# Mutations in a minibinder designed against the thioesterase YciA

The starting design was a 63-residue minibinder with four β-strands, set against a helix and the neighboring strand and loops of acyl-CoA thioesterase YciA from *Yoonia ponticola*. All binding effects and structures described here are computational predictions, not measurements.

Target: MLRRPAAAARRSQCSMSHAPKDILTRGQERGSHGRQQDEGVLVIRTIAMPADTNPSGDIFGGWLMSQMDLAAGNMAGRVSQGRCATVSVEALQFLRPVKVGDEVTLYATLRKVGRTSMRIHVDAWGRPRYSDKAAKVTDADFVFVALDEEGNARPVFDT

Starting design: GKKRRVTFVVEREDEDGNIKEVIFTPVYDKYQRLIKLEAEGEEEQFNKPGKYKVKVESSEYID

Here is the predicted structure of the unmutated complex.
């Protein structure tokens, strides 16, 4: 049972060999399972340090929020080529704790560009120091607004 | 000049149904880059996995 039964393919109509965009289909297929598919850009990779803990010794809350905001802001600044500000954080999930010594990697994905706004998805992954396996620790959507030099909202692509 | 301060108000519901809140206030360097968020309140109550609601507050000030 090594061969598939539907082997009677007809090739008399090879007009698809002239289709230049099979790359889009292959890219979508191959990218659907990895975190570095066409959507995610590595923005931050760092090690959680003892100085990043709260009094109970956990890496959670403010440090991770600041890393996520920095990651989204970095992408927003590059997209709009200017000043930006966070205006909302949506769908925030904390899935797993981060421990001192974990390698934390943050990916940013540009989901939508409005007239003055940018929706950027951030997901963070933690890898225990002596493991080769990473797991998602949090994700959220950040909305940034492009600003002019007076601090007012401006079109994203109008510098 | 005119500057912006973006504060995160993070909420969760505890086991008894009470809403707990922590306020994360930004600290910026001289290049207006976010260094860290400092917590006001009981940050350790926000060390559990779960879904959290976030309100973003923005204010302007003259430096």
């Amino acid at each position: 049972m090594l061969r598939r039964p539907a082997a009677a393919a007809r090739r008399s109509q090879c007009s698809m060999s002239h289709a230049p965009k099979d790359i889009l289909t292959r890219g979508q297929e191959r990218g659907s399972h990895g975190r570095q598919q066409d959507e995610g850009v590595l923005v931050i990779r760092t090690i959680a340090m003892p100085a990043d803990t709260n009094p109970s010794g956990d890496i959670f809350g403010g440090w991770l929020m600041s890393q996520m905001d920095l990651a989204a802001g970095n992408m927003a600044g590059r997209v709009s080529q200017g000043r930006c500000a966070t205006v909302s954080v949506e769908a925030l999930q904390f899935l797993r704790p981060v421990k001192v010594g974990d390698e934390v990697t943050l990916y940013a994905t540009l989901r939508k560009v409005g007239r003055t706004s940018m929706r950027i998805h951030v997901d963070a992954w933690g890898r225990p120091r002596y493991s080769d396996k990473a797991a998602k620790v949090t994700d959220a959507d950040f909305v940034f607004v492009a600003l002019d030099e007076e601090g007012n909202a401006r079109p994203v692509f109008d510098t | 000049g005119k500057k912006r301060r973006v504060t995160f108000v993070v909420e969760r519901e505890d086991e008894d149904g009470n809403i707990k809140e922590v306020i994360f206030t930004p600290v910026y360097d001289k290049y207006q880059r976010l260094i860290k968020l400092e917590a006001e309140g009981e940050e350790e109550q926000f060390n559990k996995p779960g879904k959290y609601k976030v309100k973003v507050e923005s204010s302007e000030y003259i430096d």

Binder Phe8, Phe24, Leu34 and Leu37 covered the target helix from Gly61 to Leu70. Binder Tyr52, Val54 and Val56 lay along target residues 87 to 94, and binder Gly50 made a backbone hydrogen bond with target Phe94. Each mutant was compared with the parent sequence, the best design up to that point. Residues belong to the binder unless assigned to the target.

## 1. R4I and F8S

Arg4 grazed target Ala85, Leu147 and Gly151, while Phe8 packed against target Met65, Asp69, Thr86 and Val89. The mutant underperformed in silico and could not be placed reliably. Replacing a large ring with serine may have emptied a hydrophobic contact, although R4I could also have contributed.

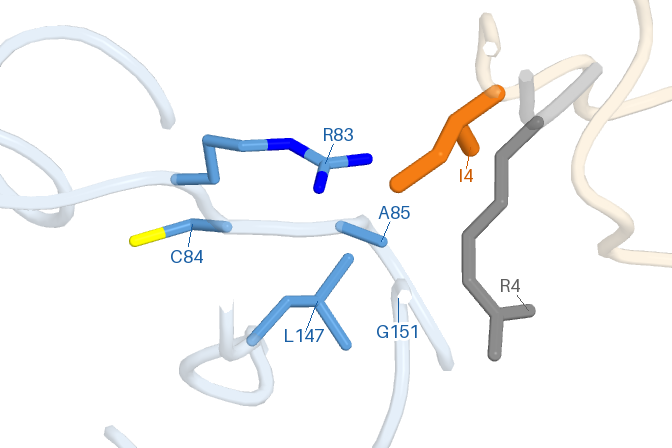
R4I on the parent's pose near target Ala85, Leu147 and Gly151, with the old side chain gray, the new one orange and target residues blue. Dashes in these pictures mark polar contacts in a single prediction; only those that persist from model to model count as bonds in the text.

## 2. E43D and V54F

Loop residue Glu43 lightly touched target Asn54 and Phe60, and Val54, on the fourth strand, packed against target Val89 and Leu92. Predicted affinity was lower, and no dependable pose emerged. Phenylalanine may be too bulky for the valine's place, but the mutations were not separated.

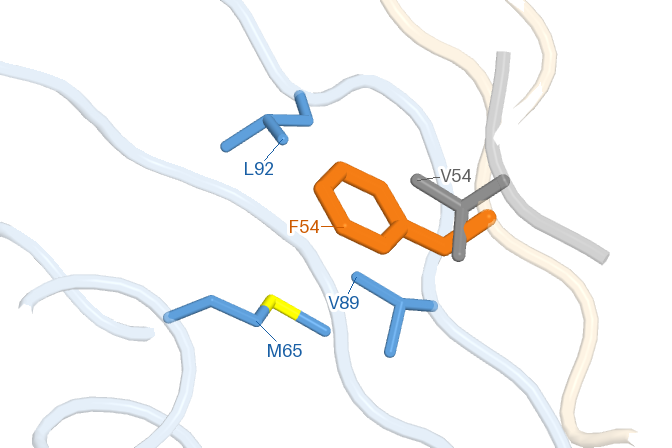
V54F beside target Met65, Val89 and Leu92.

## 3. F24L and K51E

Phe24, on the second strand, lay over target Gly61 and Gly62, and Lys51 rested against target Gln93. The pair was computed to be neutral. In a shifted pose, Leu24 met target Phe60, Gly62 and Met65, while Glu51 only brushed target Leu92 and Gln93. Leucine apparently supplied adequate nonpolar cover.

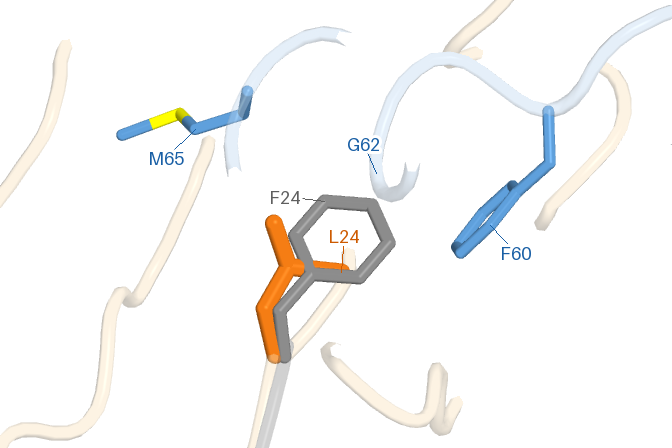
F24L with target Phe60, Gly62 and Met65, the parent overlaid on the new pose.

## 4. E60P

Glu60, on the fourth strand, had no persistent contact with the target. Predicted affinity was essentially unchanged. Proline made no lasting contact either, and the loss of packing between Asn47 and target Phe60 carried no evident cost.

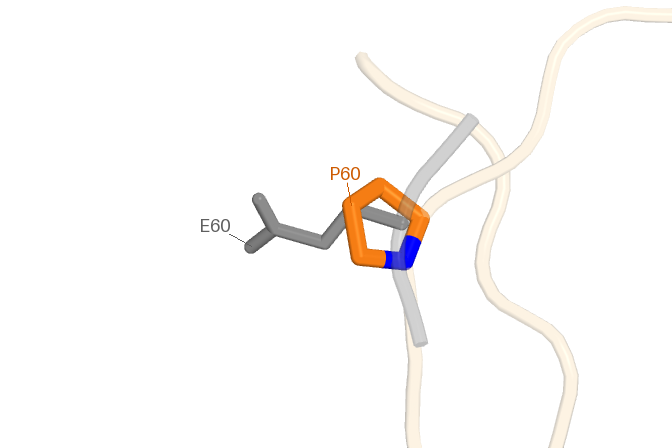
E60P, the parent overlaid on the new pose, with no target residue close enough to draw.

## 5. E60D

The same noncontacting glutamate was shortened by one methylene group. This mutant outperformed the parent sequence in silico and replaced it. The contacts do not explain the gain: Asp60 also stayed clear of the target, and the only new feature, Arg4 approaching target Arg83, brought like charges together.

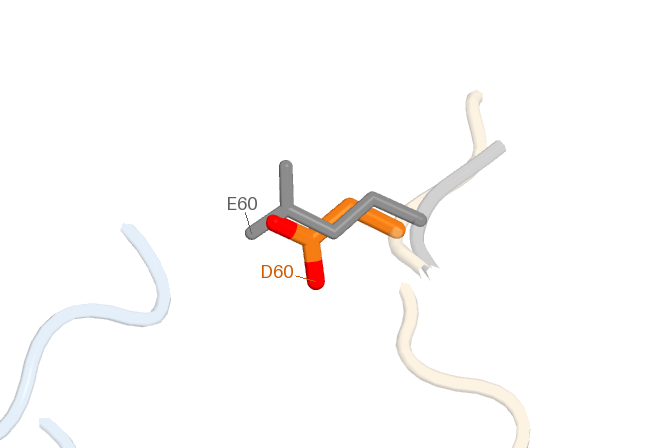
E60D, the parent overlaid on the new pose, with no target residue within drawing range.

## 6. F24Y

A hydroxyl was added to the ring covering target Gly61 and Gly62. The mutation was computed to be favorable and was carried forward. Tyr24 packed against target Gly62, where the absence of a side chain leaves room for a ring. No new contact accounted for the improvement.

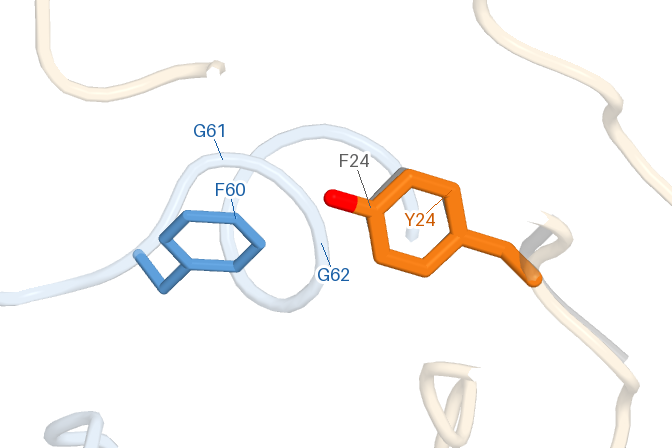
F24Y next to target Phe60, Gly61 and Gly62.

## 7. F8Y and Q45M

Phe8 sat against target Met65, Asp69, Thr86 and Val89, whereas loop residue Gln45 had no stable partner. Predicted affinity was much lower, and the pose was too uncertain to interpret. Either mutation, or their combination, could have been responsible.

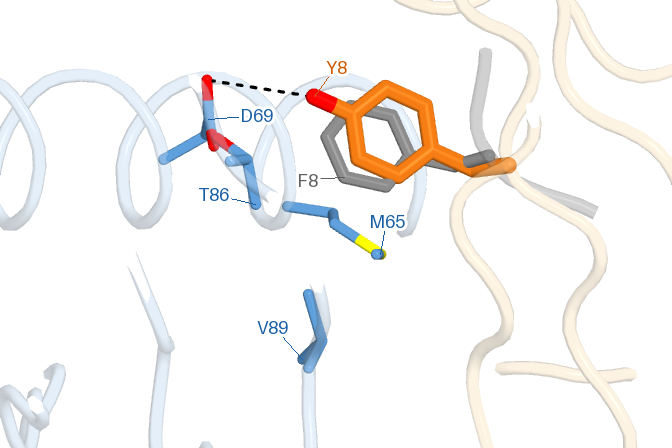
F8Y among target Met65, Asp69, Thr86 and Val89.

## 8. P26A and K51D

Pro26, in the second strand, made no consistent target contact, and Lys51 leaned on target Gln93. The mutant outperformed by a wide margin in silico and became the parent sequence.

Ala26 just reached target Ser66, and Asp51 hydrogen-bonded to target Gln93. The pose shifted, giving Arg4 a salt bridge with target Asp69 and a hydrogen bond to target Thr86, while the Gly1 backbone bonded to target Arg83. Phe8, Leu34 and Leu37 each gave up some packing. Removing proline, which lacks a backbone NH, may have regularized the strand and helped the polar groups meet, but neither mutation was tested alone.

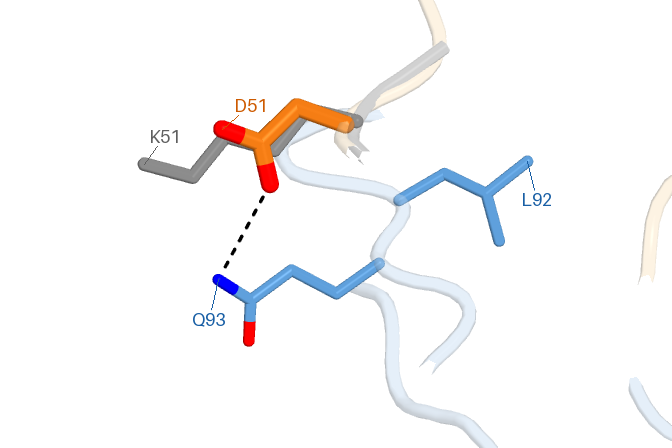
K51D beside target Leu92 and Gln93.

## 9. K48F

Loop residue Lys48 made only glancing contact with target Phe94. The mutation was computed to be neutral. Phe48 was equally peripheral, so its ring probably buried little surface, although Tyr24 gained packing against target Gly61.

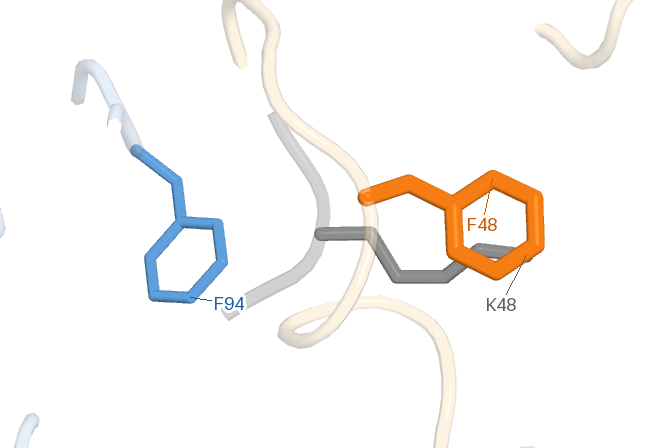
K48F near target Phe94.

## 10. F46L

Phe46, in the same loop, skimmed target Gly61 and Phe94. The mutant performed on a par with the parent sequence in silico. Leu46 kept a marginal contact with target Phe94, and Tyr24 again reached target Gly61. In this pose the ring seemingly had little to lose.

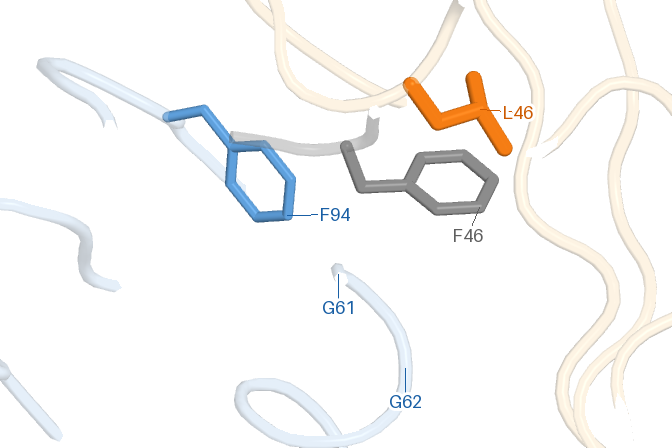
F46L with target Gly61, Gly62 and Phe94.

## 11. F8I and Y24W

Phe8 packed against target Met65, Asp69 and Val89. Tyr24 contacted target Phe60 and Gly62 and hydrogen-bonded to the latter's backbone. Together the mutations were computed to be unfavorable. Ile8 retained only target Met65, while Trp24 covered target Phe60, Gly61 and Gly62 without the hydrogen bond. Isoleucine's shorter reach is a plausible cause, though tryptophan may have played a part.

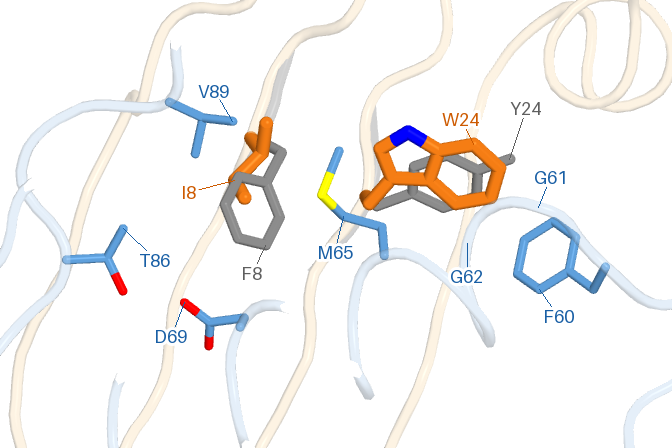
Y24W and F8I with target Phe60, Gly61, Gly62, Met65, Asp69, Thr86 and Val89.

## 12. F8K and G50F

Phe8 spanned target Met65, Asp69 and Val89, and Gly50 paired with the backbone of target Phe94. Predicted affinity was far lower. The binder moved, leaving Lys8 against target Val89 alone and Phe50 without a lasting contact. Arg4 left target Phe144, and Tyr24 lost both target Phe60 and its hydrogen bond. A charge in a largely nonpolar site could explain this, as could a loop that needed glycine's flexibility.

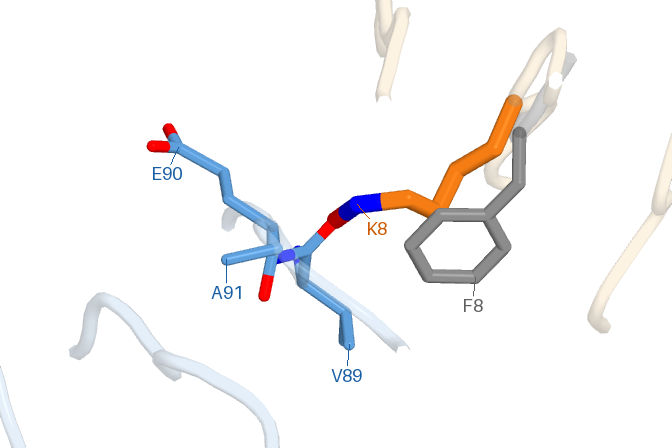
F8K with target Val89, Glu90 and Ala91, the parent overlaid on the new pose.

## 13. E43F and N47L

Glu43 packed against target Phe60, and Asn47 grazed target Phe94. Predicted affinity hardly moved. Leu47 settled on target Gly61, and Phe8 and Tyr24 gained packing, but Phe43 found no regular partner and Ala39 lost target Phe60. The gains and losses may have canceled.

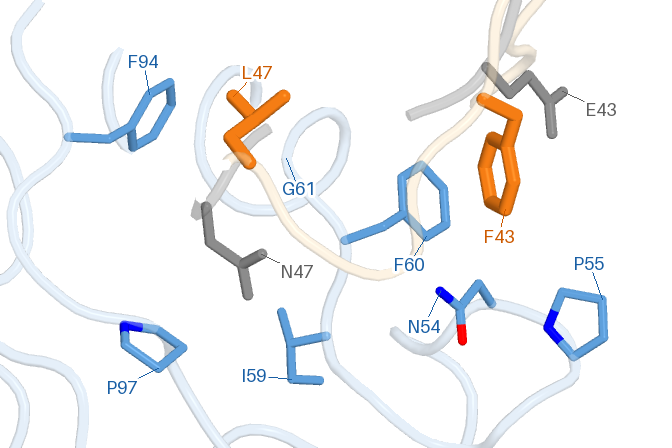
N47L and E43F near target Asn54, Pro55, Phe60, Gly61 and Phe94.

## 14. V54L

Val54 nestled among target Met65, Val89 and Leu92. Leucine underperformed in silico, keeping the first two contacts but losing target Leu92. Together with the V54F mutant, this suggests a snug site suited to a small, β-branched residue, a type that also favors strands.

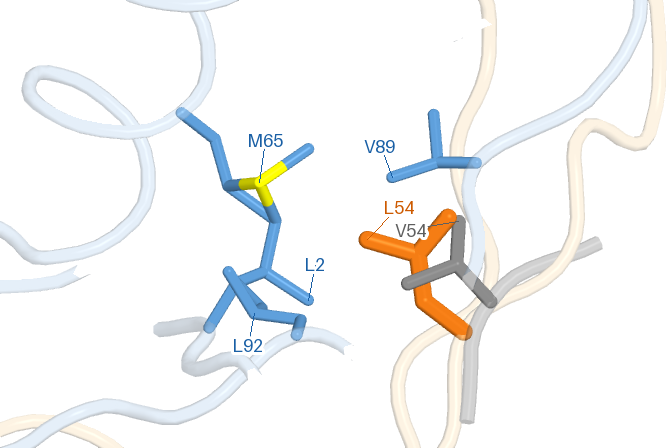
V54L among target Met65, Val89 and Leu92.

## 15. S59G

Ser59, on the fourth strand, hydrogen-bonded to the backbone of target Thr86. Removing its side chain was computed to be neutral. Gly59 only brushed target Ala85 and Thr86, but added packing by Val6, Phe8 and Tyr24 may have offset the missing bond.

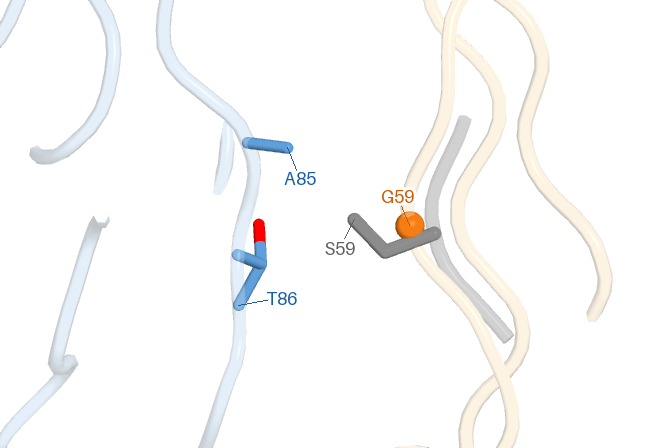
S59G beside target Ala85 and Thr86.

## 16. F8Y and Y24F

This mutant moved a hydroxyl from Tyr24, which bonded to the target Gly62 backbone, to Phe8, which touched target Met65, Asp69 and Val89. Predicted affinity was about the same.

Tyr8 kept target Met65 and Val89 and hydrogen-bonded to target Asp69, while Tyr28 lost its own bond to that aspartate. Phe24 packed against target Phe60, Gly62 and Met65. Phe46 gained packing as Leu37 and Val56 lost some. Tyrosine could therefore fit at position 8, and the poor result of mutant 7 probably depended on Q45M or on that earlier background.

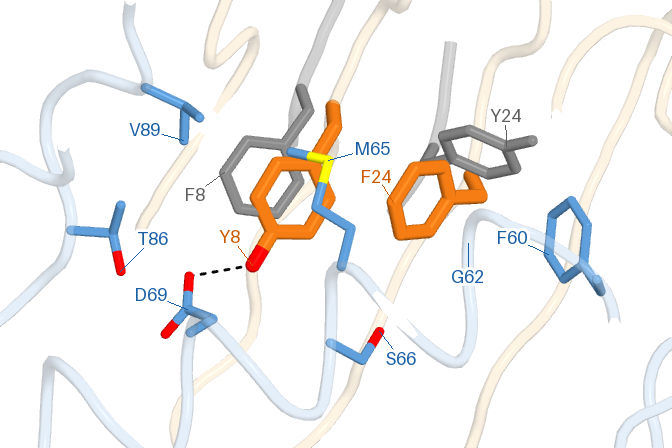
F8Y and Y24F with target Phe60, Gly62, Met65, Asp69 and Val89.

## 17. Y24F and E43V

Tyr24 and Glu43 both touched target Phe60, with the tyrosine also packing against and bonding to target Gly62. The pair was computed to be favorable and was retained.

Phe24 traded the hydrogen bond for contact with target Met65, and Val43 stayed on target Phe60. Val10, Val22 and Glu44 gained packing against target Met65, Phe60 and Asn54, respectively, while Leu37 left target Gly62. A more continuous nonpolar surface around target Phe60 is a likely reason, though credit cannot be divided. Since tyrosine had done better in mutant 6, the preference at position 24 appeared to depend on its surroundings.

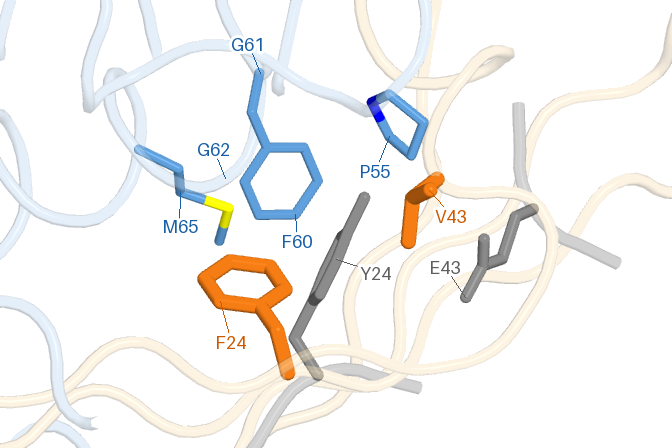
Y24F and E43V with target Pro55, Phe60, Gly61, Gly62 and Met65.

## The resulting design

Mutant 17 was the best overall, with a confidently modelled interface and much higher predicted affinity than the starting design. It carried P26A, E43V, K51D and E60D, with position 24 restored to phenylalanine.

Final sequence: GKKRRVTFVVEREDEDGNIKEVIFTAVYDKYQRLIKLEAEGEVEQFNKPGDYKVKVESSDYID

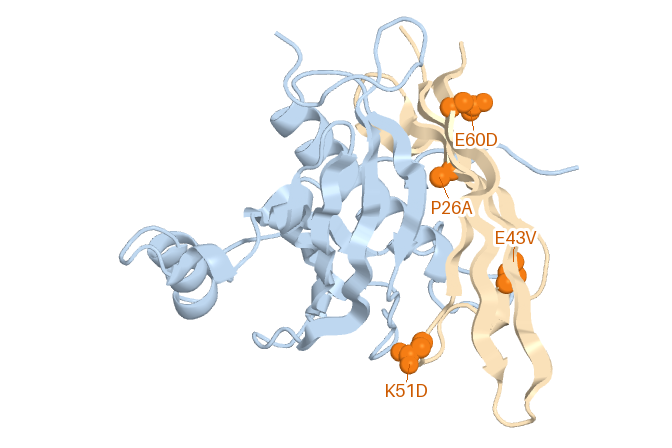
The final complex, with the target pale blue, the binder pale orange and side chains that differ from the start as orange spheres.

## What the predictions favor for this target

The predictions favored nonpolar cover over target Phe60, Gly62, Met65, Val89 and Leu92. This came from an aromatic ring at binder position 8, a compact valine at 54, and phenylalanine or, depending on context, tyrosine at 24. In the final model, Val22, Leu37, Ala39, Val43 and Phe46 also surrounded target Phe60.

Polar contacts framed this patch. Arg4 and Tyr28 engaged target Asp69, Glu44 bonded to target Ser56, and Gly50 and Tyr52 paired with the backbone of target Phe94 and Leu92. The largest predicted gain came with Ala26 and Asp51 together.

The predictions argued against enlarging Val54 and, on the evidence of double mutants only, against nonaromatic residues at position 8 or bulk at Gly50. Adding hydrophobic side chains at loop positions 47 and 48 brought no computed benefit.